# Editing an antibody Fv against a Shewanella Mor transcription activator family protein

The target, a Mor transcription activator family protein from Shewanella (possibly one domain of it): MPLNDEQLDLDSLSTQQLNQLKRKWPKNLAELVSIVDNRLAKEKLDKPLLAEKLITDISIYLGGRDIYLPRGSSLLRFIRNLRIYQAFNGSNADELAKEHGFSRRQIDNIVAQIRQLNRTQ

The starting Fv, numbered sequentially along each chain: VH: QVQLQETGGGLVQPGASMKLSCKASGFDLTVFPIYWVRQRPGQGLEWVAWILPLDGDSDYNDKVKGRATITRDTSSNTAYLQMSSLTSEDTAVYYCARPNSYDYYWGQGTTVTVSS VL: DIVLTQTPLTLPVSPGQRATISCRASQSPGEDQYLYMQWYQQKPGQPPKLLVYWTSYLASGVPARFSGSGSGTDFTLTIHPVEPEDFATYFCQQKLYLTLTFGGGTKLEIK

Folding the sequences together gives this model.
């Protein structure tokens, strides 16, 4: 069924309508709501219906489209590597290796890779 | 359908350790928070530990901090609660729960009795 | 942690009557107009069952004779009319961000 702007106002739903909607959420959207809601709670930003509103907006924009979502682990590895590079001072590679559970060679490779990326911009 | 099933309870001696299991079915436990909640005889409910979606960040009630560990195994879709240095204060029915604002799911509970 | 104090500890009522259970929080369990107060029913040998979430939202499948209300630090669960299957123990529960705390319980007994 096509949605219209009047159906996007989750705050206008009665308690029974809200319960019925939440029980009919597609499984994948309910999972995303849980992920978002728990991140909000960890940051002390959660409010009733906030995660649901965010996921609803995303679902309305992207629903029915094929999109590529990069793997989150690749992004986290890149962020970690940027932090290692930021902390590197020229003489602390062994300390960084111990801190992150890496070899000295892995730290040196990370630093070299970020330096190369910065030069090709 | 969502179900949670606890195992691993029983009679244990003071100072011993225990490991409780919470098998989840009908959902991927890595995308929902899992809580362990206990109920001591004749008393109310008390939160013990939680583990969050994705990164598995976790925390513990102060009464068990330092001697409790919550973990999960994604291949078996099972969460675990390990506790050491058990005392009679730890005697309780232990529940695992998936608390959602409107879809709280609880297991049937597993009873741990700590007695000399 | 937010301490929840329930009254009364035991509430004798007859079927058909109104039961009112109170829960007082040591501080407000939320911000703005929505307060994170839940109510559960627990029968012997069973896990808790959610009745009310966010103070006044009735959980799916819960009969309309149950209702919740509250503001600030004062919350109530009302059952009207009480049915024979409603004799059980009732708990309030709050979740401010990630922390769960529970009230001590109110046993609803046949009068």
């Amino acid at each position: 069924m096509p949605l219209n702007d009047e159906q996007l106002d989750l705050d206008s739903l009665s308690t029974q309508q809200l319960n019925q909607l939440k029980r009919k959420w597609p499984k994948n959207l309910a999972e995303l709501v849980s992920i978002v809601d728990n991140r909000l709670a960890k940051e002390k930003l959660d409010k009733p219906l906030l995660a649901e509103k965010l996921i609803t907006d995303i679902s309305i924009y992207l629903g029915g489209r094929d999109i590529y979502l990069p793997r989150g682990s690749s992004l986290l590895r890149f962020i970690r590597n940027l932090r290692i590079y930021q902390a590197f001072n020229g003489s602390n590679a062994d300390e960084l290796a111990k801190e992150h559970g890496f070899s000295r060679r892995q730290i040196d490779n990370i630093v070299a890779q970020i330096r190369q990326l910065n030069r090709t911009q | 359908q969502v179900q949670l099933q606890e195992t691993g309870g029983g009679l244990v001696q003071p100072g011993a350790s225990m490991k409780l299991s919470c098998k989840a079915s009908g959902f991927d436990l890595t995308v929902f928070p899992i809580y362990w909640v206990r109920q001591r005889p004749g008393q109310g409910l008390e939160w013990v530990a939680w583990i969050l979606p994705l990164d598995g960040d976790s925390d513990y009630n102060d009464k068990v901090k330092g001697r409790a560990t919550i973990t999960r195994d994604t291949s078996s879709n099972t969460a675990y609660l390990q506790m050491s240095s058990l005392t009679s204060e730890d005697t309780a029915v232990y529940y695992c729960a998936r608390p959602n604002s409107y879809d709280y799911y609880w297991g049937q509970g597993t009873t741990v009795t700590v007695s000399s | 942690d937010i301490v929840l104090t329930q009254t009364p500890l035991t509430l004798p009522v007859s079927p058909g009557q109104r039961a009112t259970i109170s829960c007082r929080a040591s501080q407000s369990p939320g911000e703005d107009q929505y307060l994170y107060m839940q109510w559960y029913q627990q029968k012997p040998g069973q896990p808790p069952k959610l009745l009310v979430y966010w103070t006044s939202y009735l959980a799916s499948g819960v009969p309309a004779r149950f209702s919740g209300s509250g503001s600030g630090t004062d919350f109530t669960l009302t059952i009207h009319p009480v049915e024979p299957e409603d004799f059980a123990t009732y708990f309030c529960q709050q979740k401010l961000y990630l922390t769960l705390t529970f009230g001590g319980g109110t046993k609803l007994e046949i009068k």

Every structure and outcome here is computed, and none comes from a binding measurement.

## Step 1: heavy-chain P99K and S101T

Predicted affinity falls with these CDR-H3 edits. Pro99 has no steady target contact, whereas Lys99 forms a salt bridge with target Asp37 and a hydrogen bond to Asn38. Thr101, replacing an equally unengaged serine, only grazes the target. The contacts do not explain the loss, and the starting design remains the incumbent, the best so far.

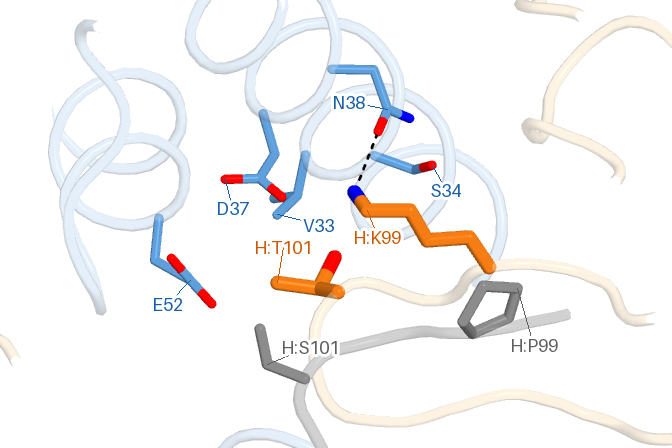
Heavy-chain P99K and S101T near target Ser34, Asp37 and Asn38, with old side chains gray, new ones orange and target residues blue. In every panel, a dashed line is a polar contact in that particular model; some don't hold up in repeat predictions, and the text doesn't count them.

## Step 2: light-chain Y97P and L98T

This CDR-L3 pair ranks far worse and is dropped. In the incumbent, Tyr97 lies against target Lys44, and Leu98 against Ala41 and Lys42. The variant cannot be placed reliably, perhaps because smaller residues cover less of the lysines' hydrocarbon stems.

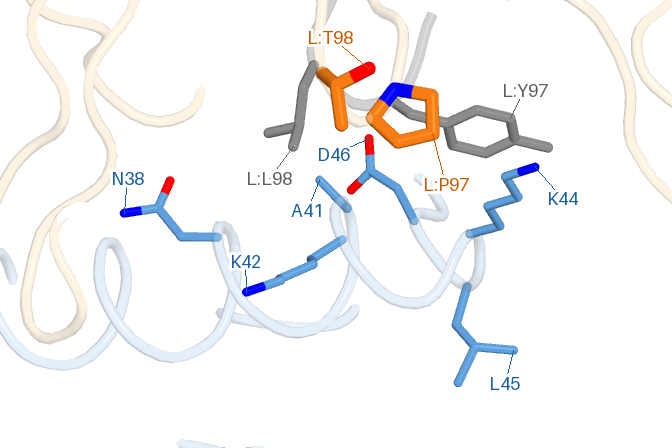
Light-chain Y97P and L98T near target Ala41, Lys42 and Lys44.

## Step 3: heavy-chain F32Q and P33S, light-chain D32W and Y97Q

Predicted affinity is far lower, so the incumbent stays. In CDR-H1, Phe32 rests on target Glu31 and Ser34, and Pro33 on Asn38; in CDR-L1, Asp32 pairs with target Lys47. The edits remove these rings, that charge and light-chain Tyr97 together, and no dependable binding geometry emerges.

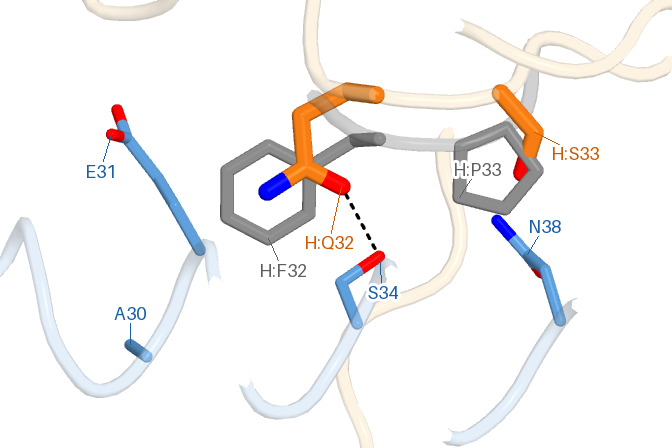
Heavy-chain F32Q and P33S near target Glu31, Ser34 and Asn38.

## Step 4: heavy-chain D55S, light-chain D32L

These edits are predicted to destabilize the complex severely and are discarded. Heavy-chain Asp55, in CDR-H2, forms a salt bridge with target Lys42, as light-chain Asp32 does with Lys47. The variant's placement is uncertain, but neutral replacements plausibly suit these positive charges less well.

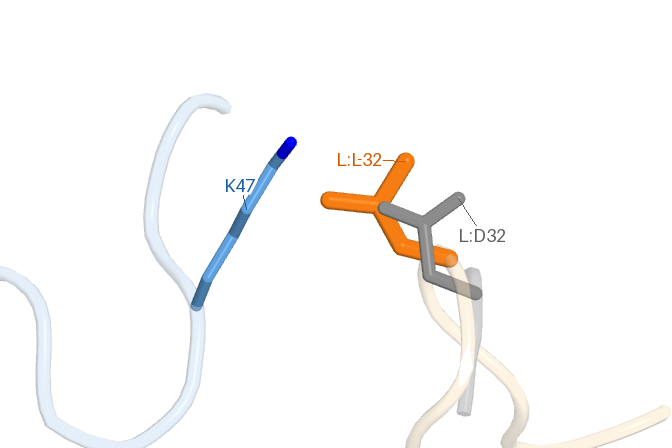
Light-chain D32L beside target Lys47, overlaid on the incumbent's pose.

## Step 5: heavy-chain D57A, light-chain Y53D, W54F and Y97F

The variant ranks far worse and is set aside. Heavy-chain Asp57 is another CDR-H2 partner for target Lys42. Light-chain framework Tyr53 hydrogen-bonds to target Asn19, while Trp54 in CDR-L2 covers Pro48 and Leu49. Lost charge and aromatic surface may both matter, though the new contacts cannot be established.

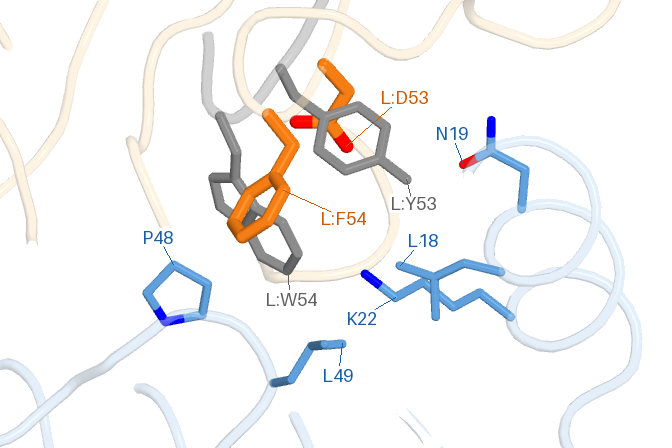
Light-chain Y53D and W54F near target Asn19, Pro48 and Leu49, overlaid on the incumbent's pose.

## Step 6: heavy-chain P53G and D57L, light-chain Y53G and S56A

Predicted affinity falls steeply, and the incumbent holds. Heavy-chain Pro53 in CDR-H2 touches target Asn38, while light-chain Ser56 in CDR-L2 only brushes Thr15. The side chains that engage target Lys42 and Asn19 from heavy-chain Asp57 and light-chain Tyr53 also go. Glycines may loosen the site, but no trustworthy model confirms this.

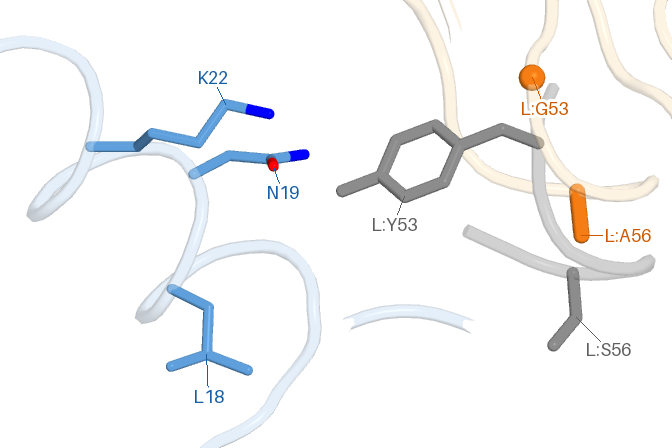
Light-chain Y53G and S56A near target Leu18, Asn19 and Lys22.

## Step 7: heavy-chain Y102E, light-chain L98P

The pair is predicted to be highly damaging and is not kept. Heavy-chain Tyr102, in CDR-H3, leans on target Lys22. Glutamate might complement that lysine, but target Glu52 is also nearby, and proline may distort CDR-L3. With the geometry unresolved, neither edit can be singled out.

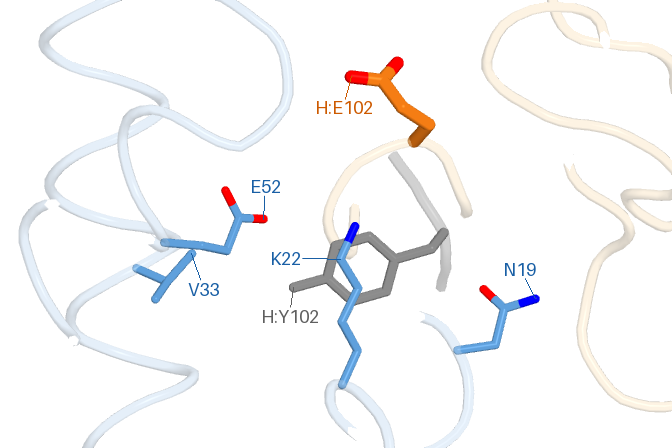
Heavy-chain Y102E near target Lys22 and Glu52, overlaid on the incumbent's pose.

## Step 8: heavy-chain D57Q, light-chain Y36N, Y53R and L98T

This combination ranks far worse, leaving the incumbent unchanged. Light-chain Tyr36 in CDR-L1 hydrogen-bonds to target Asp46 and the Lys47 backbone while resting on Pro48. Asparagine probably lacks that reach, although the other edits also replace contact residues and the variant finds no convincing fit.

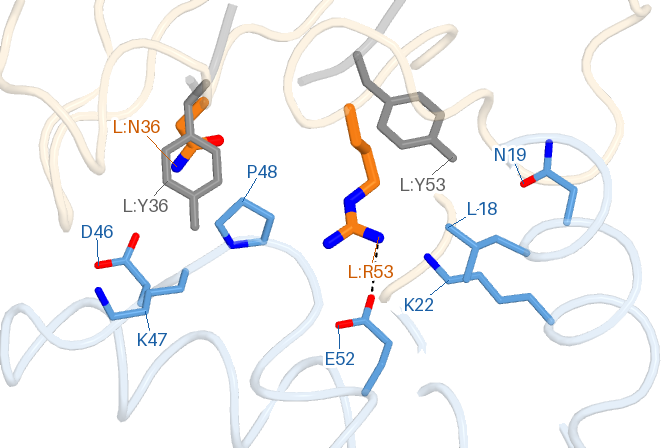
Light-chain Y36N and Y53R near target Asn19, Asp46, Lys47 and Pro48.

## Step 9: light-chain D32A, Y53R, S60R and L98D

Predicted affinity is much lower, and the edits are dropped. Ser60 in CDR-L2 hydrogen-bonds to target Arg23, so arginine there could meet repulsion. Ala32 cannot pair with target Lys47, and Asp98 puts charge where leucine covers Ala41. These remain inferences, since the complex is not reliably modelled.

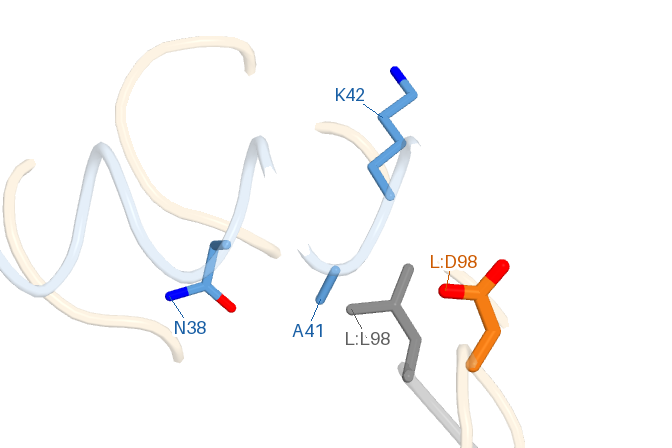
Light-chain L98D near target Ala41 and Lys42, overlaid on the incumbent's pose.

## Step 10: heavy-chain P33A and P99K

Predicted affinity rises, and this variant becomes the incumbent. Lys99 again reaches target Asp37 and Asn38, while Ala33 makes only faint contact where proline rested on Asn38. Light-chain Ser60 gains contact with target Asn19, and Tyr97 a backbone hydrogen bond to Asp46.

The same lysine accompanies a loss in step 1, so its salt bridge is no guarantee. Alanine may make room for it, or omitting S101T may matter.

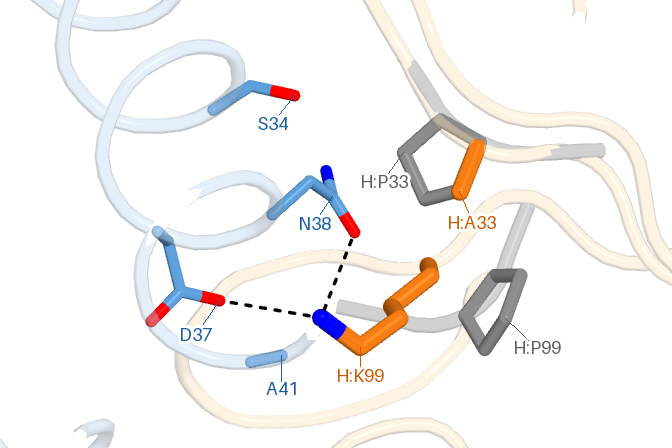
Heavy-chain P33A and P99K near target Ser34, Asp37 and Asn38.

## Step 11: heavy-chain L52P and Y102I, light-chain Y36D and Y97F

These edits rank far worse and are discarded. Heavy-chain Leu52 in CDR-H2 only skims target Asn38 and Lys42, but proline could bend its loop. The tyrosines facing target Lys22, Lys44 and Asp46 are all replaced, and light-chain Asp36 might repel Asp46. The variant's own contacts remain unknown.

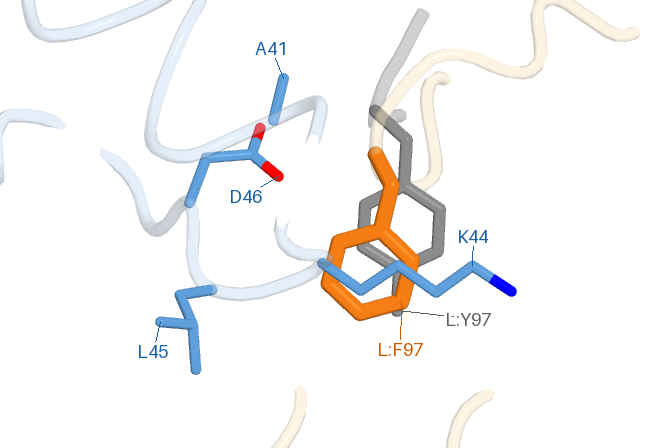
Light-chain Y97F near target Ala41, Lys44 and Asp46.

## Step 12: heavy-chain V31S, light-chain L58E

The pair is predicted to be tolerated, without enough change to displace the incumbent. Heavy-chain Ser31 in CDR-H1 keeps valine's contacts with target Glu31 and Ile35 and its backbone hydrogen bond to Ser34. Light-chain Glu58 in CDR-L2 keeps leucine's backbone bond to target Asn19. Main-chain bonding probably explains this latitude.

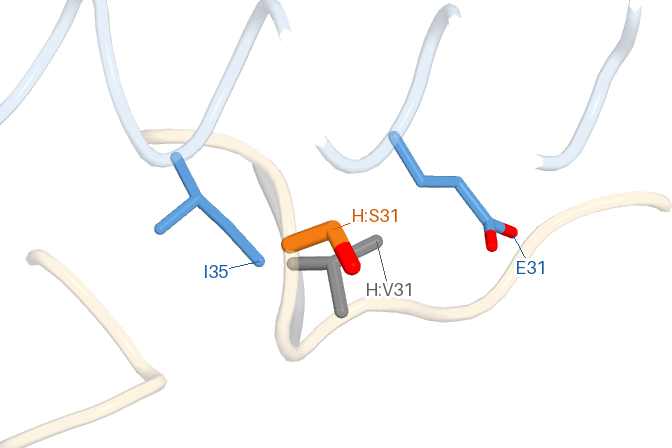
Heavy-chain V31S beside target Glu31 and Ile35.

## Step 13: heavy-chain F32P and A33Y, light-chain Y36L and K95H

Predicted affinity falls sharply, so the incumbent stays. Heavy-chain Tyr33 meets target Asn38, but Pro32 gives up Glu31 and Ser34. Light-chain Leu36 keeps target Pro48 yet, lacking a hydroxyl, loses the bonds to Asp46 and Lys47. In CDR-L3, His95 loses lysine's faint contact with target Asp46. The losses apparently outweigh the gains.

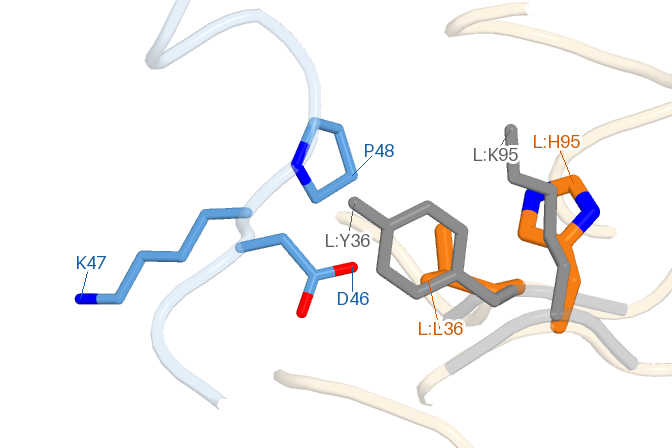
Light-chain Y36L and K95H near target Asp46, Lys47 and Pro48.

## Step 14: heavy-chain F32H, L54M and S101V, light-chain E31G

This variant ranks worse and is not kept. Heavy-chain His32 trades phenylalanine's packing for a hydrogen bond to target Ser34, and Met54 in CDR-H2 shifts from Ile35 to Asn38 and Arg39. Val101 gains packing on target Val33, Ser34 and Asp37 but loses the bond that serine now makes to Glu52. In CDR-L1, Gly31 forfeits a salt bridge with target Lys47. Any of these may contribute.

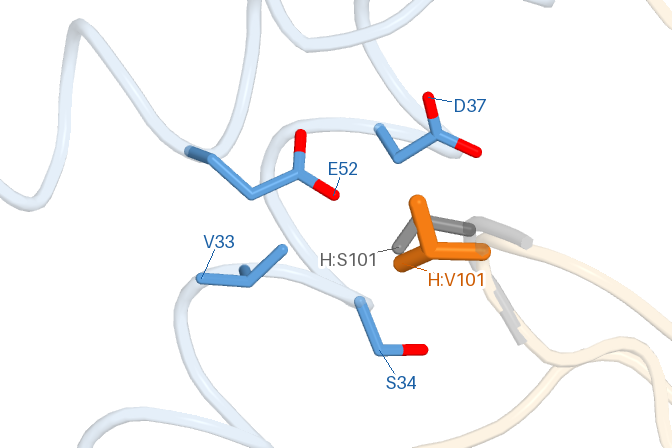
Heavy-chain S101V near target Val33, Ser34, Asp37 and Glu52.

## Step 15: heavy-chain V31S, N100H, S101T and Y102N

These edits are predicted to stabilize the complex and form the new incumbent. Where Asn100 merely brushes target Asp37, His100 lies against Ala30 and Ser34 and hydrogen-bonds to the Ala30 backbone. Thr101 exchanges serine's bond to target Glu52 for one to Lys22, and touches Asp37. Asn102 hydrogen-bonds to that lysine, replacing tyrosine's packing, while Ser31 preserves valine's contacts.

A closer polar fit of CDR-H3 is a plausible cause, though no edit is isolated. S101T, part of the loss in step 1, is evidently acceptable in this setting.

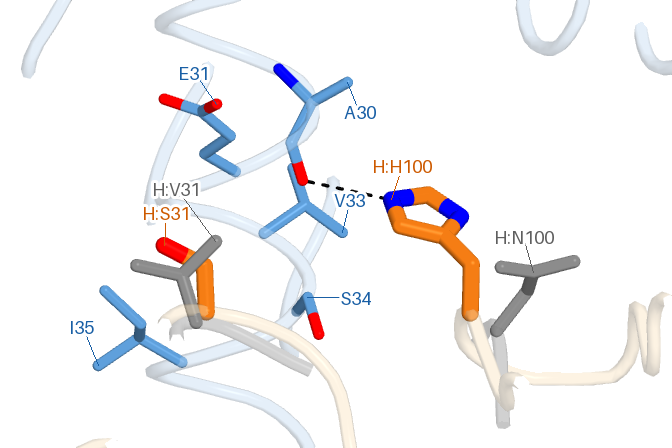
Heavy-chain V31S and N100H near target Ala30, Glu31, Ser34 and Ile35.

## Step 16: heavy-chain F32Y and N102Y

Predicted affinity is about the same, and the incumbent is retained. Tyr32 covers target Glu31 and Ser34 as phenylalanine does. Tyr102 returns to packing against target Lys22, which suggests that asparagine's hydrogen bond is dispensable.

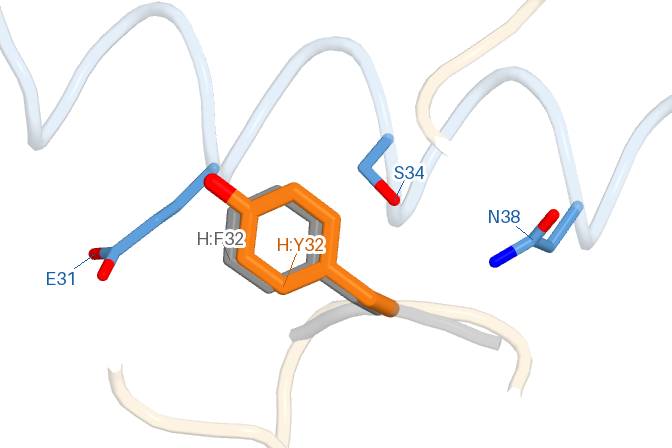
Heavy-chain F32Y near target Glu31, Ser34 and Asn38.

## Step 17: heavy-chain L54Y and N102K, light-chain Y97F and L98W

The set is predicted to be severely damaging and is dropped. Heavy-chain Lys102 could repel target Lys22, and larger rings might crowd Ile35 and Ala41, where leucines fit. Light-chain Phe97 removes a hydroxyl near target Lys44. No credible structure is available to separate these effects.

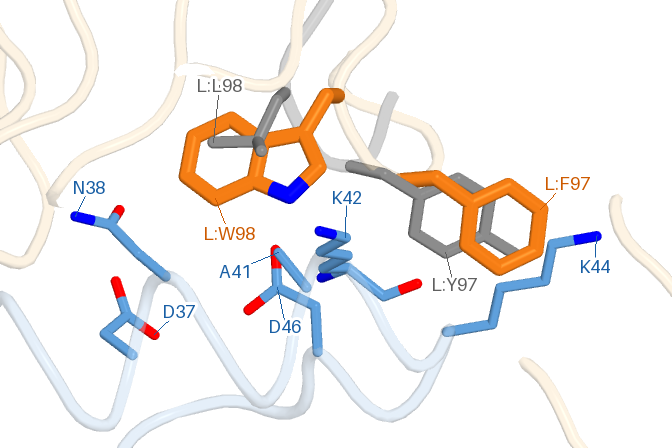
Light-chain Y97F and L98W near target Ala41, Lys42 and Lys44.

## The final design

The step 15 variant is the best overall, carrying heavy-chain V31S, P33A, P99K, N100H, S101T and Y102N. It ranks far better than the start, and its predicted interface is moderately confident.

Its sequence: VH: QVQLQETGGGLVQPGASMKLSCKASGFDLTSFAIYWVRQRPGQGLEWVAWILPLDGDSDYNDKVKGRATITRDTSSNTAYLQMSSLTSEDTAVYYCARKHTNDYYWGQGTTVTVSS VL: DIVLTQTPLTLPVSPGQRATISCRASQSPGEDQYLYMQWYQQKPGQPPKLLVYWTSYLASGVPARFSGSGSGTDFTLTIHPVEPEDFATYFCQQKLYLTLTFGGGTKLEIK

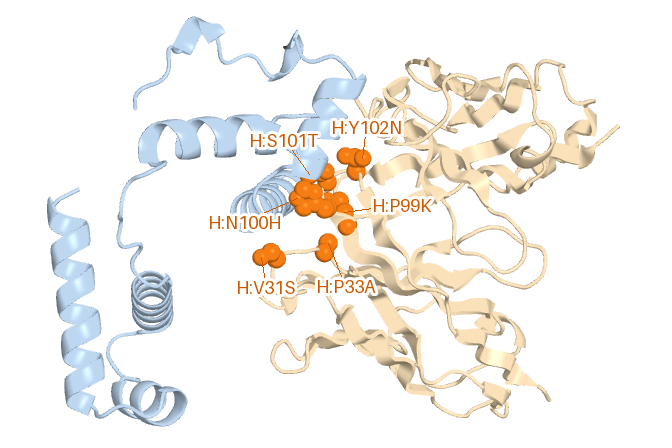
The final complex, with the target pale blue, the binder pale orange and side chains that differ from the start as orange spheres.

## What this target wants from a binder

The predictions favor a polar heavy-chain CDR-H3: Lys99, accompanied by Ala33, against target Asp37 and Asn38; His100 against Ala30; and Thr101 with either Asn102 or Tyr102 against Lys22. They also favor keeping heavy-chain Phe32 or Tyr32 over target Glu31 and Ser34, Leu54 on Ile35, and Asp55 and Asp57 facing Lys42.

On the light chain, they favor Tyr36 and acidic CDR-L1 residues at the target's Asp46–Pro48 loop, Tyr53 and Trp54 across Leu18, Asn19, Lys22 and Leu49, and Tyr97 and Leu98 near Ala41 and Lys44. Heavy-chain position 31 and light-chain position 58, which bond through their backbones, appear more forgiving.

The changes to avoid are stripping acids that face target lysines, shrinking light-chain aromatics, putting positive charge beside target Lys22 or Arg23, and introducing prolines into contact loops. Because every step combines edits, these predicted preferences are firmer as a pattern than at any single position.